A binder for this site has to satisfy two kinds of chemistry at once. The target, a cystatin domain-containing protein, presents greasy leucine, isoleucine and tryptophan side chains alongside charged residues and glycine-containing loops with accessible backbone. The problem is to cover the nonpolar surface without leaving nearby polar groups short of partners.

Target sequence: MGKEYRVVFVLFLALALRIAEAEKPLVGGTESISVDDSKVKKLAESVMKKINEELTGERALILVEIEEATSKIVSGTSYFLRLKVGESNCLKQELSQNCRVDESRPHKACHADIWERLWLKITEIKYSCDK

The starting design is a helical minibinder of 93 residues: SFERILAELKRRIAGALDEEKRIFRRDFEEAKRSGDPRRVQEAYDRLKRRLNAKILRALEEIAPGFRPSPAQRQAIYRVRNQAIQRIEREVFQ

Computed backbone of the complex, before any changes:
Amino acid sequence: MGKEYRVVFVLFLALALRIAEAEKPLVGGTESISVDDSKVKKLAESVMKKINEELTGERALILVEIEEATSKIVSGTSYFLRLKVGESNCLKQELSQNCRVDESRPHKACHADIWERLWLKITEIKYSCDK
Amino acid sequence: SFERILAELKRRIAGALDEEKRIFRRDFEEAKRSGDPRRVQEAYDRLKRRLNAKILRALEEIAPGFRPSPAQRQAIYRVRNQAIQRIEREVFQ
């Protein structure tokens, strides 16, 4: 009798604990996204376009690596990208797929916040690059 | 295996999308008419809460006693977030 009562009691406690944990809201916190994700790559391209349009300098900057990507669902989706960026062997007006990173120059770390609100047809990009 | 759990979870959430889309569209349209951005956030919070509850109930049915690791928990959150993003694309096309 004690054995069967203990098994029933343990199963009841396990269910109660799962119900309590199940009632915790899944936090709408930051989610890690694969840097190889097609959406992440498209966002990085948009960030690089904005960087090349706005930062001063004659040489086009190209993406060396997407180091990290995360997102958060709020009103719409906010994405955070951490990018490694390098100067290329091309002038900005000559940027093409044939351009390569000039490895004799240091890479820059850049961070970008992207906010997509589809009902507004607006994608806001804010970025900051070191150095 | 966790891959089987995740695949079944995705199927169950996909089966709920039409209903969740209708509710979210209604809540969002009411929020837009109000002009109050807090009501837009409330529409999103309600959608998240309903999907969270559906996910937790589905996991209990699929794999009673399952305790996801941090990486597995992140994969489950991604299922929810992908569902929300699909609803957004269909509502805001």

Every structure and outcome here is computed, with each effect drawn from a comparison of predicted interfaces rather than from a measurement. Each trial mutates the incumbent, the best design so far, and is judged against it.

## Trial 1: E88Y

The binder's Glu88, in helix 3, only grazes the target's Gly76, Thr77 and Leu118. Once E88Y is introduced, the binder is predicted to bind far more weakly, and the mutation is dropped. The variant has no reliable placement on the target, so there are no new contacts to read. A light touch need not mean spare room, and the ring may be too bulky here.

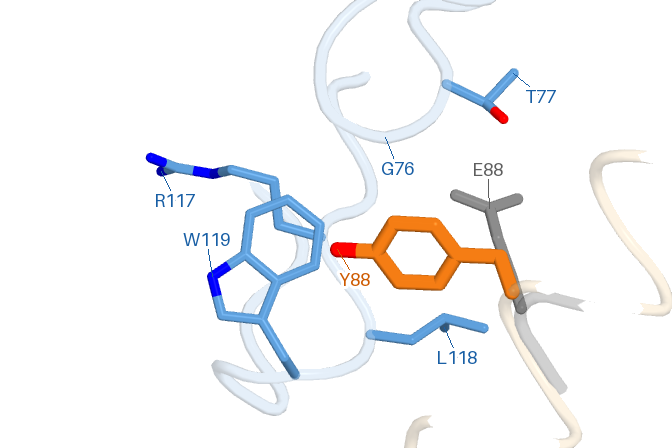
E88Y laid onto the earlier design's pose near the target's Gly76, Thr77, Leu118 and Trp119, with the old side chain gray, the new one orange and target residues blue. These views use one predicted model apiece and draw its polar contacts as dashes; the text goes by what most predictions agree on, which may be fewer bonds.

## Trial 2: N81D

Asn81, in the binder's helix 3, hydrogen bonds to the target's Glu31 and rests against Ile73. Upon N81D, the complex is predicted to form less readily, and the asparagine stays. The variant's pose is uncertain, but chemistry suggests a cause: aspartate keeps the shape while replacing a hydrogen bond donor with a negative charge, right beside a glutamate.

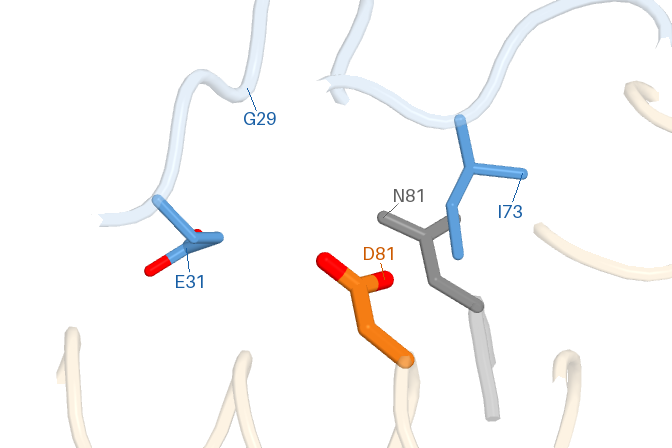
N81D with the target's Gly29, Glu31 and Ile73.

## Trial 3: F92I

Near the end of helix 3, the binder's Phe92 lies against the target's Leu118 and Trp119. Predicted affinity with F92I falls far below the incumbent's, so the mutation is discarded. No trustworthy arrangement of the complex emerges. Isoleucine is still hydrophobic, but its shorter, branched side chain probably cannot replace a flat ring against this pair.

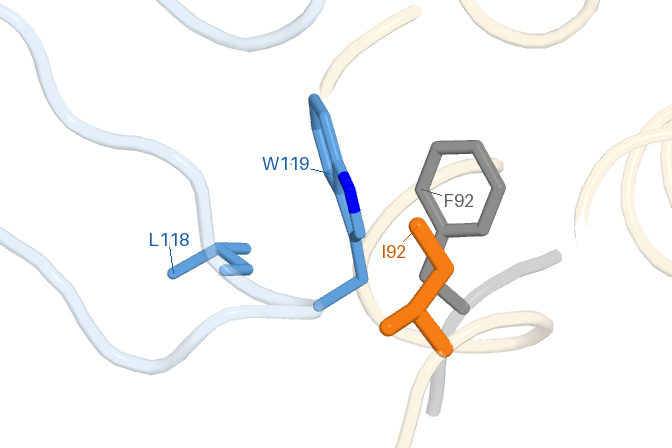
F92I beside the target's Leu118 and Trp119.

## Trial 4: N81Y

This mutation returns to the binder's Asn81, the partner of the target's Glu31 and Ile73. Once N81Y is introduced, the model expects a weaker binder, which it cannot place with confidence. The incumbent stands. Tyrosine can donate a hydrogen bond, but from much farther out. Together with the aspartate result, this suggests that the position needs a donor that is also compact.

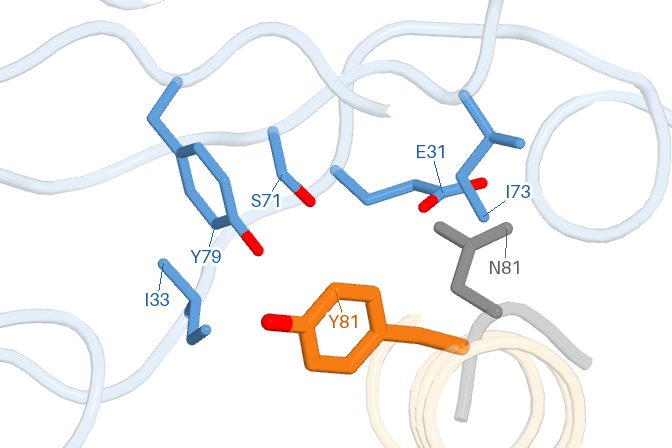
N81Y among the target's Glu31, Ile33, Ser71, Ile73 and Tyr79.

## Trial 5: R73H

The binder's Arg73, in helix 3, has no consistent contact with the target. Upon R73H, the modelled complex forms about as readily as before, and the mutation is not kept. The histidine does settle against the target's Pro25. Rings often pair well with proline, but this contact may be too peripheral to matter.

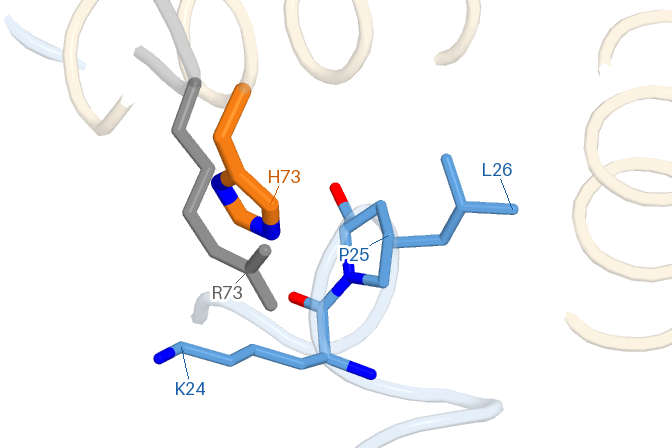
R73H near the target's Lys24, Pro25 and Leu26.

## Trial 6: Q85A

Gln85, on the binder's helix 3, hydrogen bonds to Tyr79 in a target strand. With Q85A, predicted affinity declines sharply from the incumbent's, and the glutamine is retained. The variant lacks a dependable pose. Cutting back to a methyl group removes both the amide and the bulk beneath it, so the loss could reflect hydrogen bonding, packing or both.

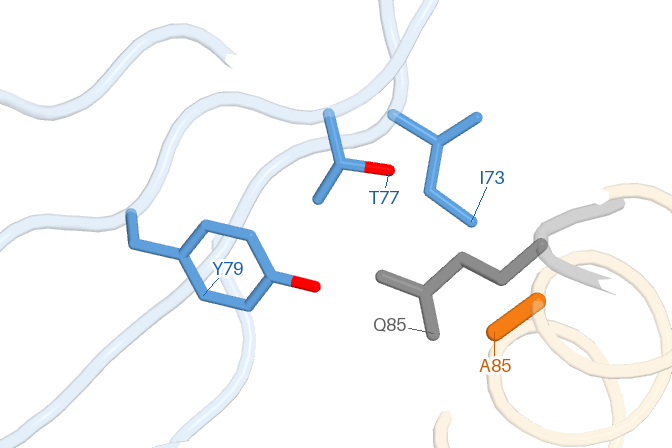
Q85A with the target's Ile73, Thr77 and Tyr79.

## Trial 7: E88F

The binder's Glu88, at the fringe of the target's Gly76, Thr77 and Leu118, now becomes phenylalanine. Once E88F is introduced, the binder is expected to be much weaker, and it is set aside with no clear pose. Since tyrosine fares similarly, its hydroxyl is unlikely to be the culprit. Either a ring does not fit or the glutamate contributes something its sparse contacts do not reveal.

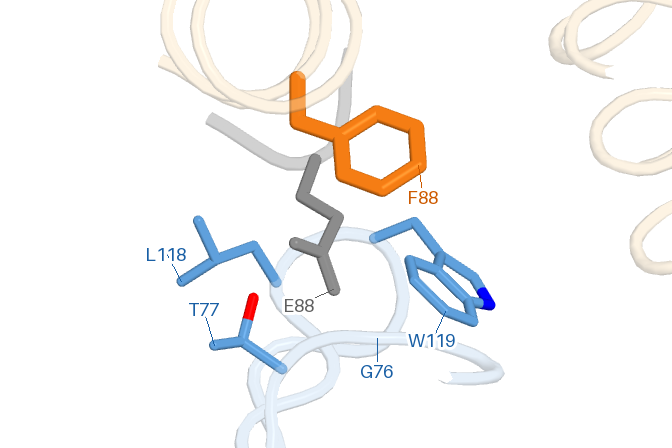
E88F near the target's Gly76, Thr77, Leu118 and Trp119.

## Trial 8: F92V

Valine takes the place of the binder's Phe92, the ring against the target's Leu118 and Trp119. Upon F92V, the complex is predicted to form far less readily, so phenylalanine stays. The model finds no convincing placement. Valine is smaller still than isoleucine and presumably leaves the same nonpolar patch poorly covered.

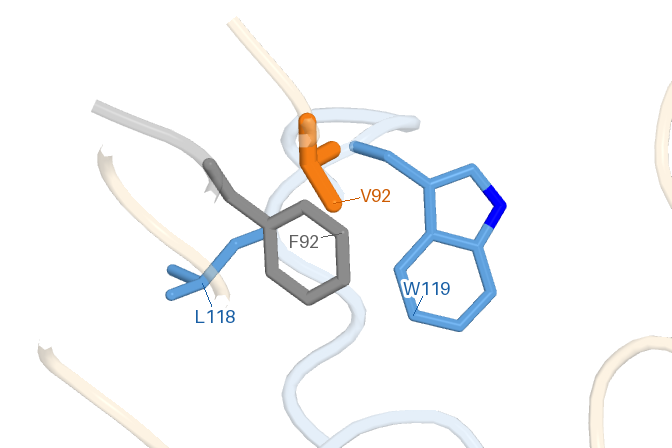
F92V beside the target's Leu118 and Trp119.

## Trial 9: R67K

Arg67 sits in a binder loop and makes no lasting contact with the target. Computed affinity with R67K shows no real departure from the incumbent's, and the arginine remains. Lysine finds no steady partner either. Exchanging one positive side chain for another outside the interface probably changes little that the target can sense.

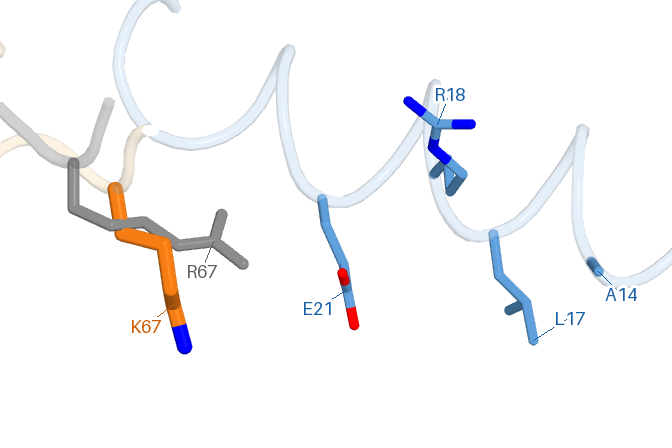
R67K with the target's Ala14, Leu17, Arg18 and Glu21.

## Trial 10: F92W

Here the binder's Phe92 gives way to a larger aromatic opposite the target's Leu118 and Trp119. Once F92W is introduced, predicted binding is far weaker, and the mutation is rejected. Again the pose is unresolved. With two smaller side chains and a larger one all doing badly, the likely requirement is a close match of shape, which neither greasiness nor aromaticity guarantees.

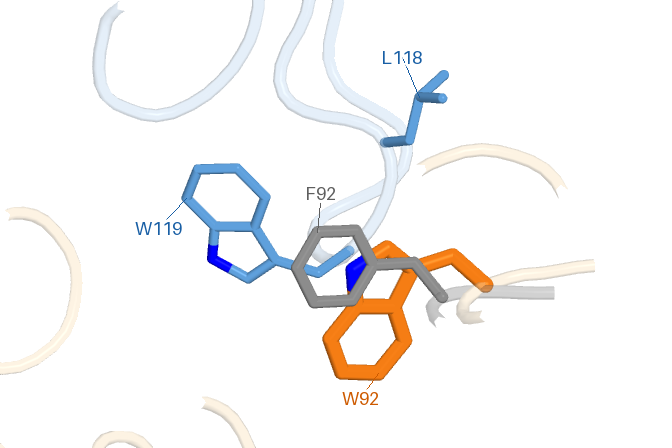
F92W beside the target's Leu118 and Trp119.

## Trial 11: Q82R

The binder's Gln82, in helix 3, has no regular partner on the target. Upon Q82R, the complex is predicted to form more readily, and this variant becomes the incumbent. The arginine makes a salt bridge with the target's Glu31, which the binder's Arg78 and Asn81 already engage in the starting design. Its length and positive charge probably let an idle position reach that carboxylate. This fits the N81D result, where negative charge near the same glutamate is unfavorable.

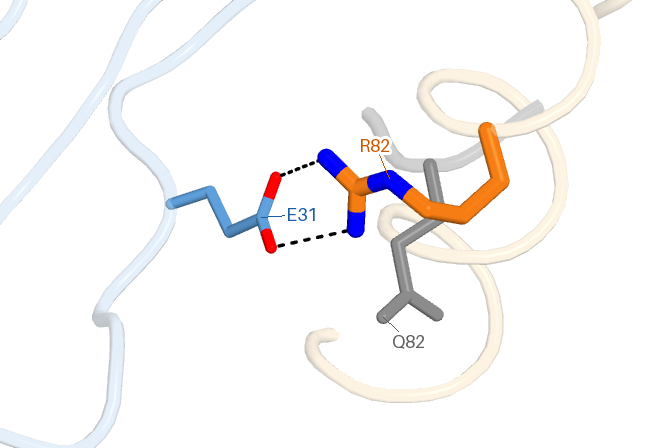
Q82R with the target's Glu31.

## Trial 12: L56I

Leu56, in the binder's helix 2, touches the target's Ala22 in the starting model but has no stable contact in the incumbent's. Predicted affinity with L56I is about level with the incumbent's, so leucine is kept. The isoleucine leans on the target's Leu26. A position whose contacts come and go may simply be too loosely packed to distinguish the two isomers.

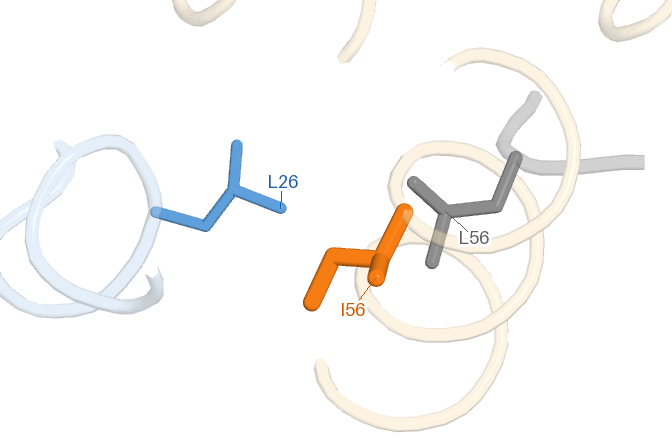
L56I next to the target's Leu26.

## Trial 13: F28M

From helix 1, the binder's Phe28 presses against the target's Trp119. Once F28M is introduced, the binder is predicted to be neither tighter nor weaker, and the incumbent is unchanged. Methionine keeps the contact with Trp119, probably because its flexible, sulfur-containing chain sits well against an aromatic face. A ring appears optional at this position.

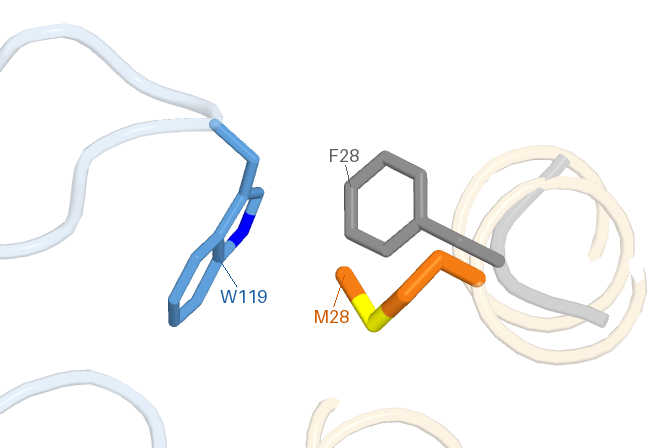
F28M against the target's Trp119.

## Trial 14: Y44F

Tyr44, in the binder's helix 2, nestles against the target's Ile73, Val74, Ser75, Gly76 and Trp119, and hydrogen bonds to the backbone of Gly76. Upon Y44F, the modelled complex forms far less readily, and the tyrosine stays. The variant cannot be positioned reliably. Only the hydroxyl has been removed, which points to its backbone hydrogen bond as an anchor that may hold the ring in register with the loop.

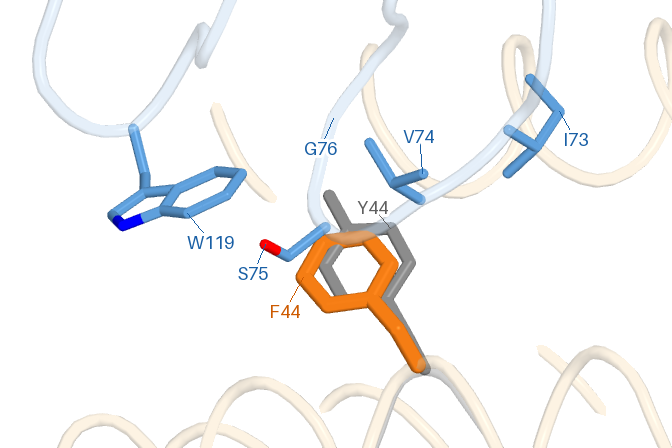
Y44F with the target's Ile73, Val74, Ser75, Gly76 and Trp119.

## Trial 15: Y77L

In the incumbent, Tyr77 of the binder's helix 3 touches the target's Pro25, Leu26, Gly29 and Glu31, and hydrogen bonds to the backbone of Gly29. With Y77L, predicted affinity improves greatly, and the variant takes over as incumbent, carrying Q82R with it.

Leucine keeps the packing against Leu26, Gly29 and Glu31 but gives up Pro25 and the hydrogen bond, so the contacts alone do not explain the gain. Perhaps the smaller side chain lets the helix seat more comfortably against the target loop. Set beside Y44F, this shows that seeing a hydrogen bond in a model says little about its worth.

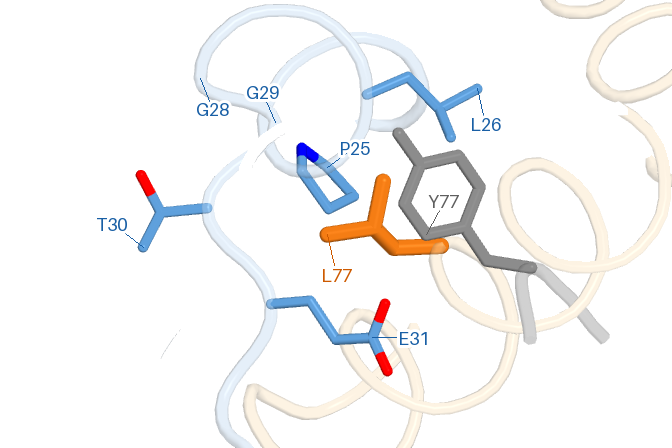
Y77L among the target's Pro25, Leu26, Gly28, Gly29, Thr30 and Glu31.

## Trial 16: E60Q

The binder's Glu60, in helix 2, forms a salt bridge with the target's Arg18. Once E60Q is introduced, the binder is expected to hold about as tightly as before, and the mutation is not adopted. Glutamine merely brushes Arg18. The lost bridge seems to be worth little, as is common when water competes for a charge pair at the edge of an interface.

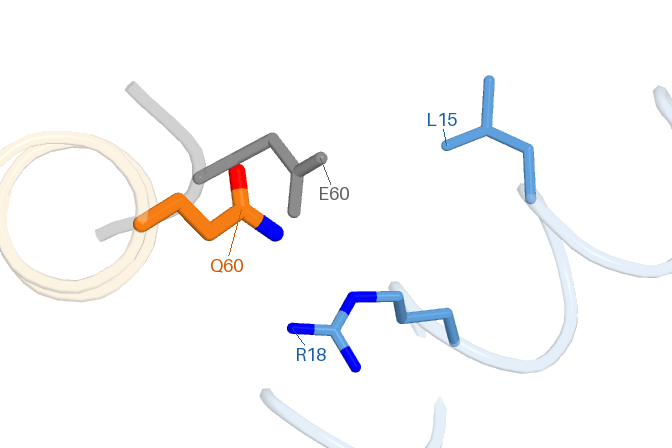
E60Q near the target's Leu15 and Arg18.

## Trial 17: N52H

Asn52, in the binder's helix 2, rests on the target's Leu26. Upon N52H, the complex is predicted to form about as readily, so asparagine remains. Histidine keeps Leu26 and also reaches the target's Glu23, while elsewhere the binder's Gln85 gains a hydrogen bond to the target's Thr77. There is apparently room for the ring, but these added contacts may be too slight to pay off.

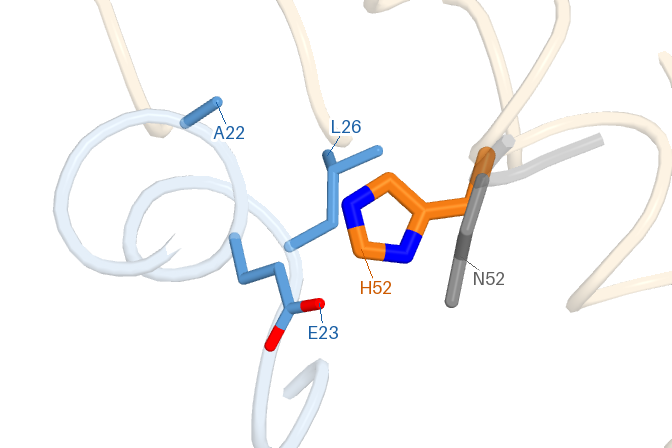
N52H with the target's Ala22, Glu23 and Leu26.

## Trial 18: I84L

The binder's Ile84, in helix 3, is packed against the target's Ile73. Predicted affinity with I84L drops far below the incumbent's, and isoleucine is retained. No credible pose is found for the variant. The two side chains have the same atoms but branch at different points, so the fit against Ile73 probably depends on exact shape.

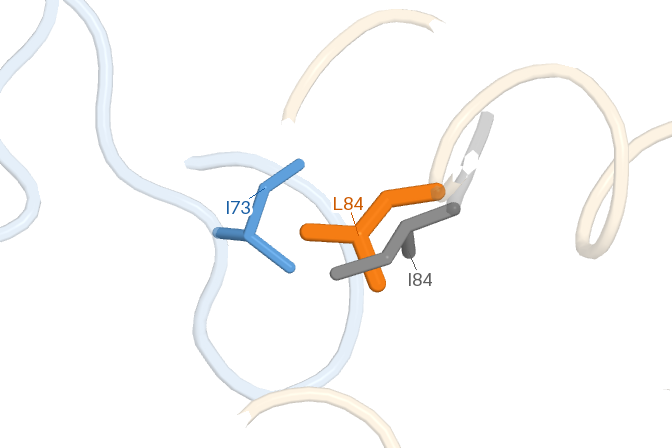
I84L laid onto the earlier design's pose beside the target's Ile73.

## What this target wants

The best design carries Q82R and Y77L. It is predicted to bind far better than the start, with a confidently modelled interface.

Final sequence: SFERILAELKRRIAGALDEEKRIFRRDFEEAKRSGDPRRVQEAYDRLKRRLNAKILRALEEIAPGFRPSPAQRQAILRVRNRAIQRIEREVFQ

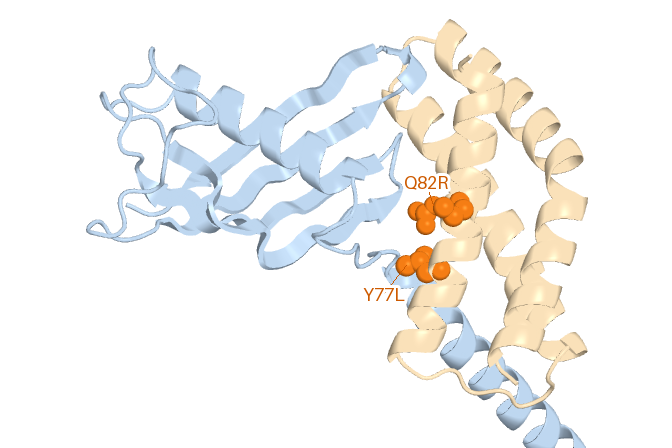
The whole final complex, with the target pale blue, the binder pale orange and the side chains that differ from the start as orange spheres.

Around the target's Ile73, Gly76, Leu118 and Trp119, the predictions favor precise shapes on the binder: Tyr44 with its hydroxyl, Ile84 with its particular branching, and Phe92 with its single ring. They also favor glutamine over alanine at binder position 85, although in the final model it lies against the target's Ile73 and no longer shows the bond to Tyr79.

Around the target's Glu31, they favor donors and positive charge, supplied by the binder's compact Asn81 and long Arg82 alongside the untested Arg78. Next door, at binder position 77, leucine is strongly preferred to tyrosine against the target's Leu26 and Gly29. Binder positions 28, 52, 56, 60, 67 and 73 each tolerate the one substitution tried, without a predicted gain.

The changes to avoid, on these predictions, are an acid or a bulky ring at binder position 81, phenylalanine or tyrosine at 88, trimming 85 to alanine, and seemingly conservative swaps at 44, 84 and 92.